Student: The site on this target, a bacterial protein annotated as a phosphatidylinositol kinase, includes an arginine near the start of the chain. What faces it?

Tutor: An aspartate on the binder, which is a nanobody. Its residues are numbered sequentially, without an antibody scheme. All structures and binding effects here are computed, and none is measured.

Student: The target sequence is: MNRRGKVYYQEALAGHVGQREDGGYVFAYRPEYLAQPAARAVSLTLPLRPEAYESPVLFPFFSGLLAEGNLKELQCRLHRIDPDDDFTRLLKTTRHDVIGAVTVEEEAA

The starting nanobody is: QVQLQESGGGLVQAGGSLRLSCAASGSVSSIDTMGWYRQAPGKQREFVAISHGETTIYAGSVKGRFTISRDNAKNTVYLQMNSLEPEDTAVYYCNVQIDLINYWGQGTQVTVSA

Here is the predicted structure of the unmutated complex.
């Protein structure tokens, strides 16, 4: 199963984040983004590079985009999301204005 | 399962040329990105060249000397390396990305003597 999110830096499509079937996570910058002289990393912990990042847990930068407290509860109820399913929350609830320049939008399979 | 088969490495004098190739086989229904990376002794692995669609990206140190190309029908990527310098000495790794997942070759040694 190859669930993916488009990762934007401001208005530019910077790359993709995905969850592997084994439950691990990947993030890769789009090559066309990397070719732009003004490209910026989405996080200091994810410097610009062409090879994908891999992690057994959701990258801390992305988990840091998720709402907490009452907003988390509201979003999970409205979208019918398991509150412990951080990756689904990332895909469904972070495409709008979050703190900082980075947003995530679920990509159709 | 994806398997990468690299060839073309070796020993060459400065100013010479080599052509690396890497064929991907197995579960290769759609390859997004193909590329070459290298790792010199005592250094971190660095990208050399990548190809995705019509976009190619080269490391500054090889631009103008190296050319990446690919044959999508054969799922094969090539690296033409011209005007080789001793600083190009490294193990060169093939990389393919399928659905964001990295697959790496075993590496092929390129040694450039003065």
């Amino acid at each position: 199963m190859n669930r993916r999110g488009k990762v934007y830096y401001q208005e530019a499509l910077a790359g993709h984040v995905g969850q592997r079937e084994d439950g691990g996570y990947v993030f890769a910058y789009r090559p066309e983004y990397l070719a732009q002289p003004a490209a910026r990393a989405v996080s200091l912990t994810l410097p610009l590079r062409p090879e994908a990042y891999e992690s057994p847990v959701l990258f801390p930068f992305f988990s840091g985009l998720l709402a907490e407290g009452n907003l988390k509860e509201l979003q999970c109820r409205l979208h019918r999301i398991d509150p412990d399913d951080d990756f689904t929350r990332l895909l469904k609830t972070t495409r709008h204005d979050v703190i900082g320049a980075v947003t995530v939008e679920e990509e159709a399979a | 399962q994806v398997q990468l088969q690299e060839s073309g490495g070796g020993l060459v004098q400065a100013g010479g040329s080599l052509r690396l190739s890497c064929a991907a086989s197995g579960s290769v229904s759609s390859i997004d990105t193909m590329g070459w990376y290298r790792q010199a002794p005592g250094k971190q692995r660095e990208f050399v060249a990548i190809s995705h669609g019509e976009t190619t990206i080269y490391a500054g140190s090889v631009k103008g000397r190296f050319t990446i190309s690919r044959d999508n029908a054969k799922n094969t990527v090539y690296l033409q390396m011209n005007s080789l310098e001793p600083e190009d000495t490294a193990v060169y790794y093939c990389n393919v990305q399928i659905d964001l997942i990295n697959y790496w070759g075993q590496g092929t040694q390129v040694t450039v003597s003065a």

How do they meet?

Tutor: In the binder's CDR3, D99 forms a salt bridge with target R4, L100 rests against R4, H16 and V26, and N102 hydrogen-bonds to the backbone of A52. CDR2 meets the target helix spanning P31 to A35, while framework residues Y37, F47 and W104 cover target P50 and E51. Each variant is compared with its parent, the best design so far.

Student: Does D32E+D99P+L100I in the binder damage the interface?

Tutor: Yes, predicted binding suffers badly. Proline cannot make D99's salt bridge to R4, and isoleucine branches closer to the backbone than L100, which may spoil the fit. D32 has no steady contact to lose. The variant has no reliable pose, so its new contacts are unknown.

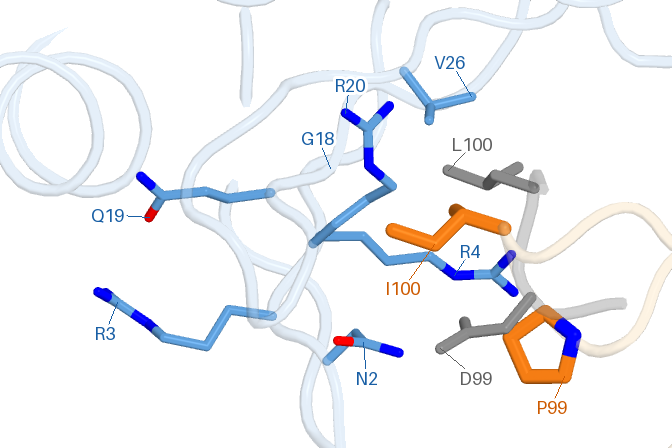
Binder mutations L100I and D99P near target R4, G18 and V26, with old side chains gray, new ones orange and target residues blue. Only one of the repeated predictions is pictured each time, with dashes for its possible hydrogen bonds; the text counts only contacts that most of the models share.

Student: Should I expect D32Q+I57F to leave binding intact, or change it?

Tutor: Expect a change for the worse. Binder I57 lies against P31, L34 and A35 on the helix, where a rigid aromatic ring may be too bulky. No convincing complex emerges, though, and D32Q could contribute.

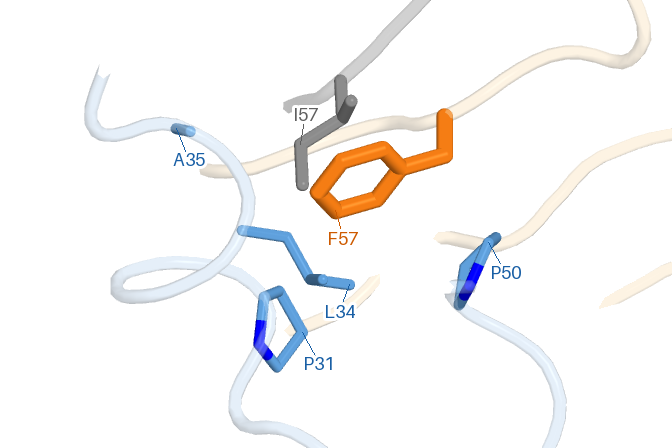
I57F beside target P31, L34 and A35.

Student: Does D99S hold onto the target as well as the parent?

Tutor: No, it is predicted to hold less well, and its placement becomes uncertain. This lone mutation removes the carboxylate that pairs with R4. Serine is polar, but probably too short to stand in.

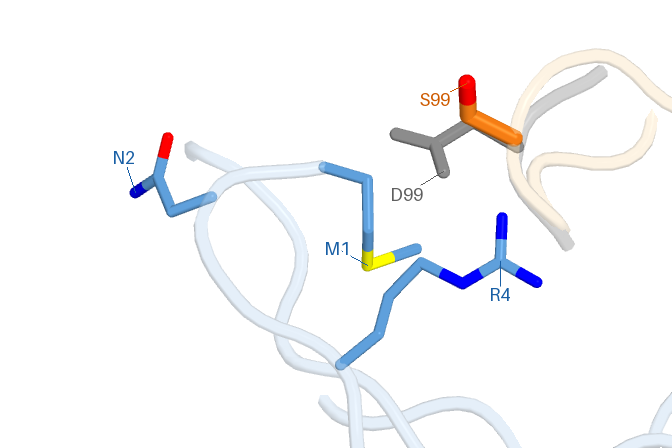
D99S with target M1, N2 and R4.

Student: Is I57L+D99L+L100F harmful?

Tutor: Yes, binding likely suffers. Leucine at 99 offers R4 no polar partner, and the other mutations reshape the side chains against the helix and V26. Without a dependable pose, I cannot divide the blame.

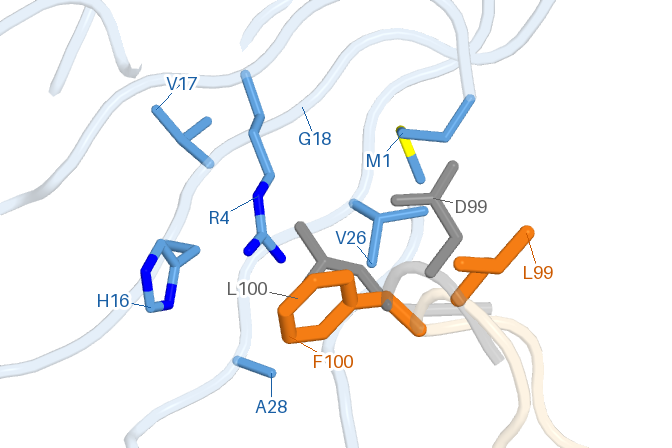
L100F and D99L near target R4, H16 and V26.

Student: Should I expect any change from D99V+L100Y?

Tutor: Yes, a large predicted loss, with no clear docking position. Valine cannot hydrogen-bond to R4 through its side chain, and tyrosine may crowd the space leucine occupies by H16 and V26.

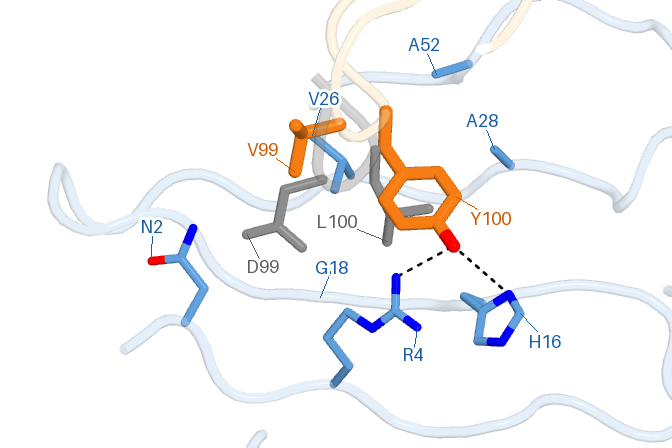
L100Y and D99V near target R4, H16 and V26.

Student: Does T33V+N102A hold on as well?

Tutor: Yes, and even better in the prediction, so it becomes the parent. Binder T33 only grazes P31, whereas valine settles against it, plausibly because a methyl suits the proline ring better than a hydroxyl. A102 gives up the hydrogen bond to A52 and just brushes E54. Neither mutation is tested alone.

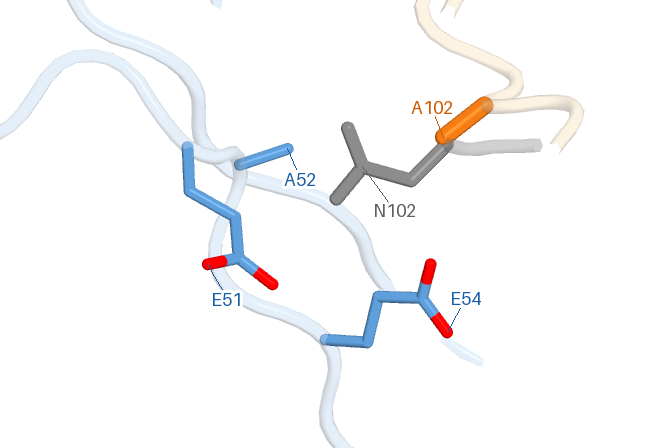
N102A beside target E51, A52 and E54.

Student: Does E54G+D99L+L100F damage that interface?

Tutor: Yes, likely severely, and the pose is unresolved. In this parent, D99 bridges to R4 and hydrogen-bonds to the backbone of target M1, and a leucine side chain can do neither. Phenylalanine may also disturb L100's packing. The binder's own E54 has no steady contact, though glycine could loosen CDR2.

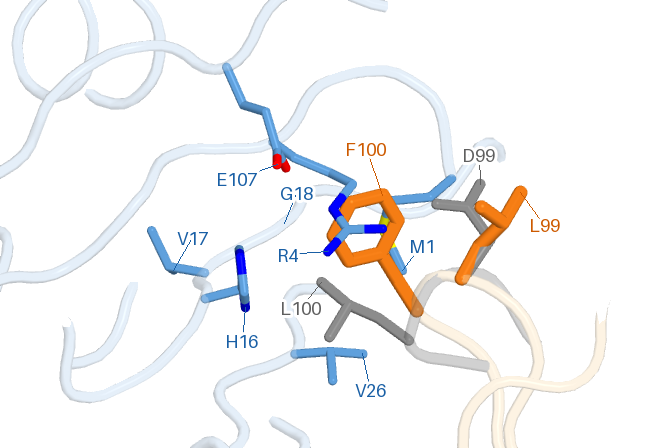
L100F and D99L overlaid on the parent's pose, near target M1, R4, H16 and V26.

Student: Will V33T+D99N+A102D leave binding intact, or change it?

Tutor: It is predicted to change greatly for the better, and this variant is the new parent. N99 still lies against M1 and hydrogen-bonds to R4 in place of the salt bridge. D102 packs against E51 and restores the bond to A52's backbone. Binder I101 also gains contact with M1, while binder R45 loses a salt bridge to E51, and T33 is back to skimming P31.

Student: What does that say about charge?

Tutor: Neither salt bridge appears essential, and nor does V33. Well-placed hydrogen bonds may matter more, although the gain belongs to the combination.

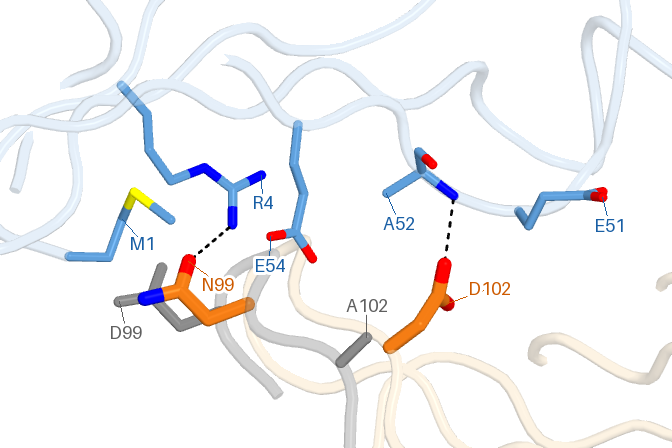
D99N and A102D with target M1, R4, E51 and A52.

Student: Does I57V keep the same grip?

Tutor: Yes, predicted binding is about the same, and the parent keeps I57. The shorter valine retains A35 but no longer reaches P31 or L34, which suggests that those particular contacts are dispensable.

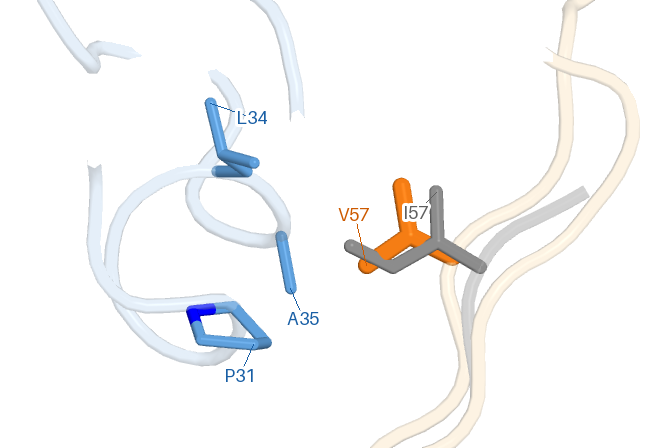
I57V beside target P31, L34 and A35.

Student: Does N99F hurt the interface?

Tutor: Yes, binding likely weakens. Phenylalanine loses the hydrogen bond to R4, which it hardly touches, and the packing against M1. L100 also loses R4 and D102 loses its packing on E51, so N99 may help seat the whole loop.

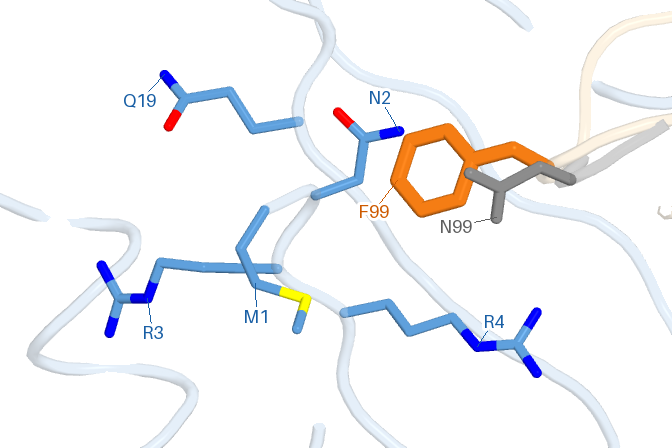
N99F near target M1, N2, R3 and R4.

Student: Should I expect Q97F+L100F to alter binding?

Tutor: Yes, expect it to be much worse. Binder Q97 sits lightly by A28 and the P50 to A52 loop, while L100 now nestles among M1, R4, H16, V17 and V26. The added rings may not fit, but there is no trustworthy pose to confirm that.

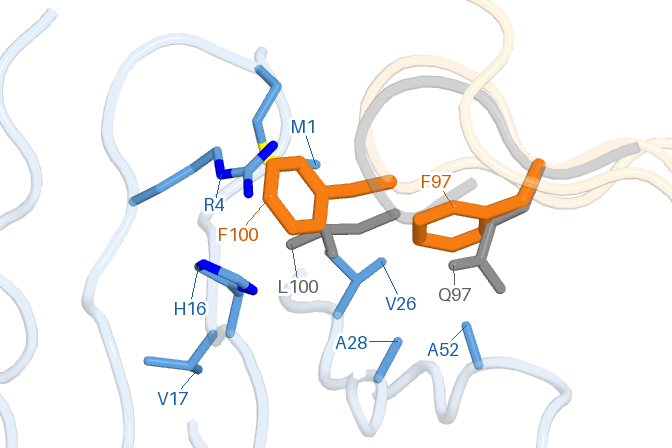
L100F and Q97F overlaid on the parent's pose, near target H16, V26, A28 and A52.

Student: Does L100K hold on as well as the parent?

Tutor: No, it is predicted to hold far less well, with no settled pose. This mutation isolates position 100. Lysine would bring a positive charge beside R4 and into a partly nonpolar patch, while giving up leucine's branched shape. Either could explain the loss.

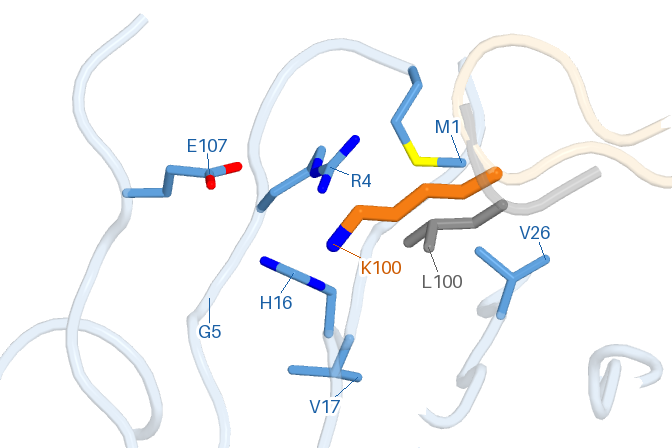
L100K overlaid on the parent's pose, among target M1, R4, H16, V17 and V26.

Student: Is H52W+T55K+L100T damaging?

Tutor: Yes, heavily, by prediction. Binder H52 touches P31 and hydrogen-bonds to E32, and T55 leans on E32. Tryptophan may not preserve that geometry, and threonine would fill less of L100's space. Lysine might pair with E32, but no credible complex appears to show it.

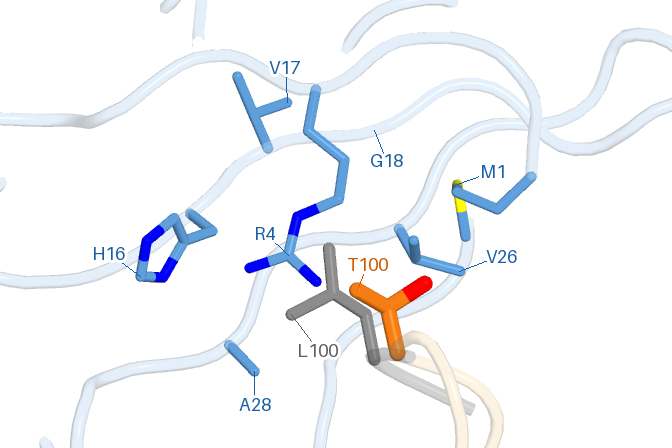
L100T overlaid on the parent's pose, near target R4, H16, V17 and V26.

Student: Does I57P+L100A+D102Y leave binding intact?

Tutor: No, the computed binding falls sharply and the pose is in doubt. Alanine removes most of L100's packing surface, proline may distort the backbone opposite the helix, and tyrosine replaces the compact group bonded to A52.

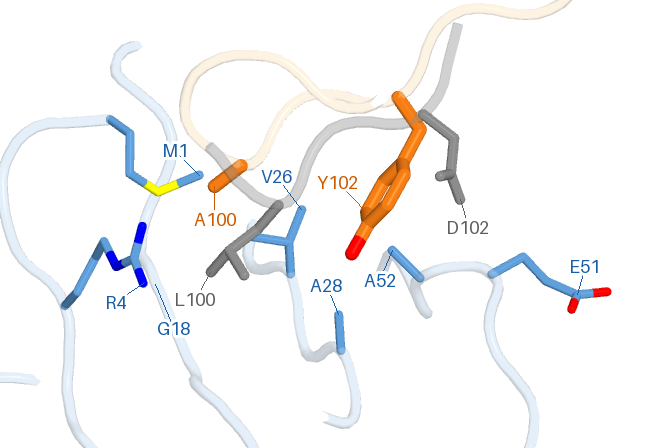
L100A and D102Y overlaid on the parent's pose, near target R4, V26, E51 and A52.

Student: Does T55K+L100E+D102E hold on as well?

Tutor: No, the expected hold is far weaker, with no firm placement. Glutamate at 100 might seem a match for R4, but would put a charge against V17 and V26. The longer E102 may miss A52, and K55 changes the contact with E32. Their separate effects are unknown.

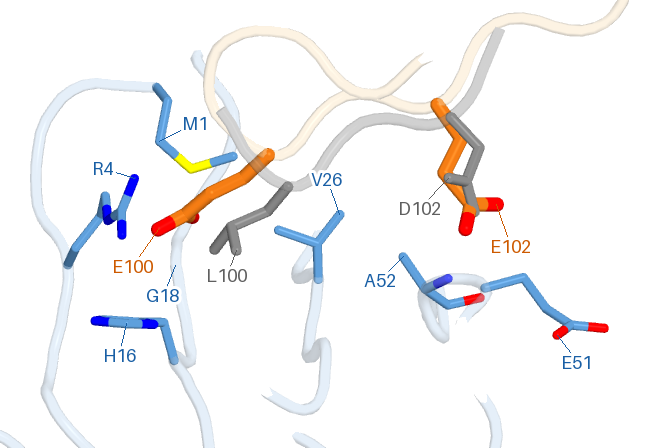
L100E and D102E overlaid on the parent's pose, near target R4, V26, E51 and A52.

Student: Does I57W+Q97D+D102M damage the interface?

Tutor: Yes, binding likely suffers greatly. Tryptophan may crowd the helix, D97 adds negative charge near E51, and methionine is a poor substitute for D102's hydrogen bonding. These are inferences from the parent, since the variant cannot be placed reliably.

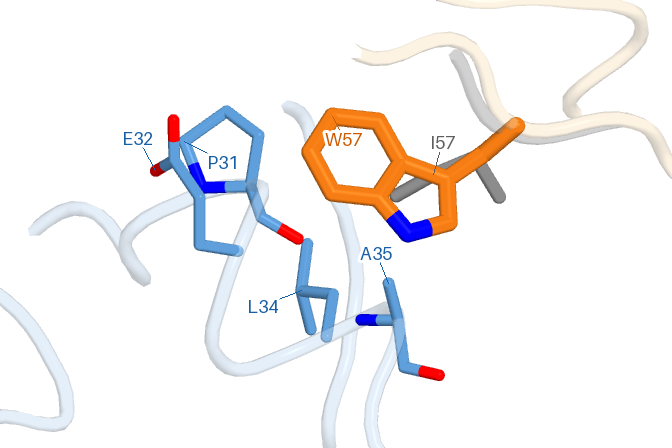
I57W overlaid on the parent's pose, beside target P31, E32, L34 and A35.

Student: Should I expect I31D to change binding?

Tutor: Yes, for the better in the prediction, and it becomes the parent. Neither isoleucine nor aspartate at this CDR1 position steadily touches the target, so direct contacts do not explain the gain.

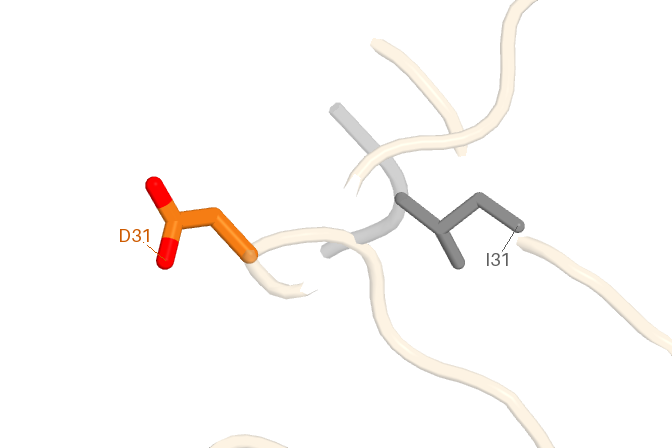
I31D with the previous binder overlaid on the variant's pose, with no target residue near enough to draw.

Student: Does I57P+N99S+D102E hold on as well?

Tutor: No, predicted binding is far poorer and no clear pose survives, even with L100 retained. Serine may fall short of R4, glutamate may overshoot A52, and proline may upset the packing on the helix.

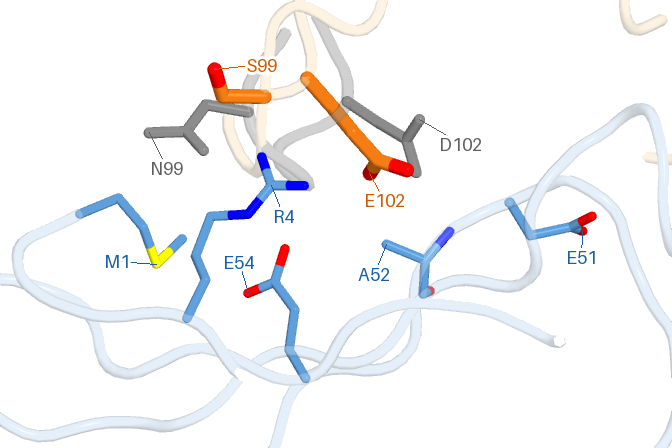
D102E and N99S overlaid on the parent's pose, near target M1, R4, E51 and A52.

Student: Which design is best overall?

Tutor: The one carrying I31D+D99N+N102D relative to the start. Its predicted binding is far better, and its interface is modelled with confidence. The sequence is: QVQLQESGGGLVQAGGSLRLSCAASGSVSSDDTMGWYRQAPGKQREFVAISHGETTIYAGSVKGRFTISRDNAKNTVYLQMNSLEPEDTAVYYCNVQINLIDYWGQGTQVTVSA

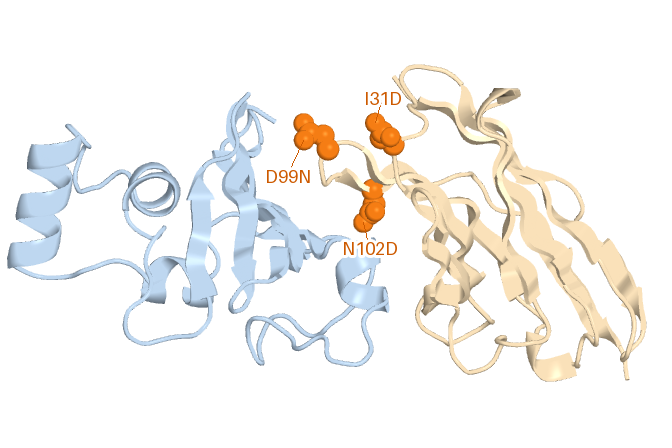
The whole final complex, with the target pale blue, the binder pale orange and side chains that differ from the start as orange spheres.

Student: So what does this target want from a binder?

Tutor: The predictions favor leucine at binder position 100, against target M1, R4, H16, V17 and V26. Every variant replacing it fares worse, though only lysine is tested alone. They favor a polar partner for R4 at 99 and a compact hydrogen-bonding residue for A52's backbone at 102, with N99 and D102 the best pairing seen. Aspartate is preferred to isoleucine at 31, for unclear reasons.

Along the target helix, isoleucine or valine serves at 57, and the best design keeps H52 bonded to E32, with I50 and T55 against P31. Y37, F47 and Q97 engage the target's P50 and E51, though most of these supporting residues are never probed singly.

The predictions argue against serine or phenylalanine at 99 and lysine at 100. On the weaker evidence of combined mutations, they also discourage aromatic rings at 57, 97 and 100, proline at 57 or 99, and longer side chains at 102.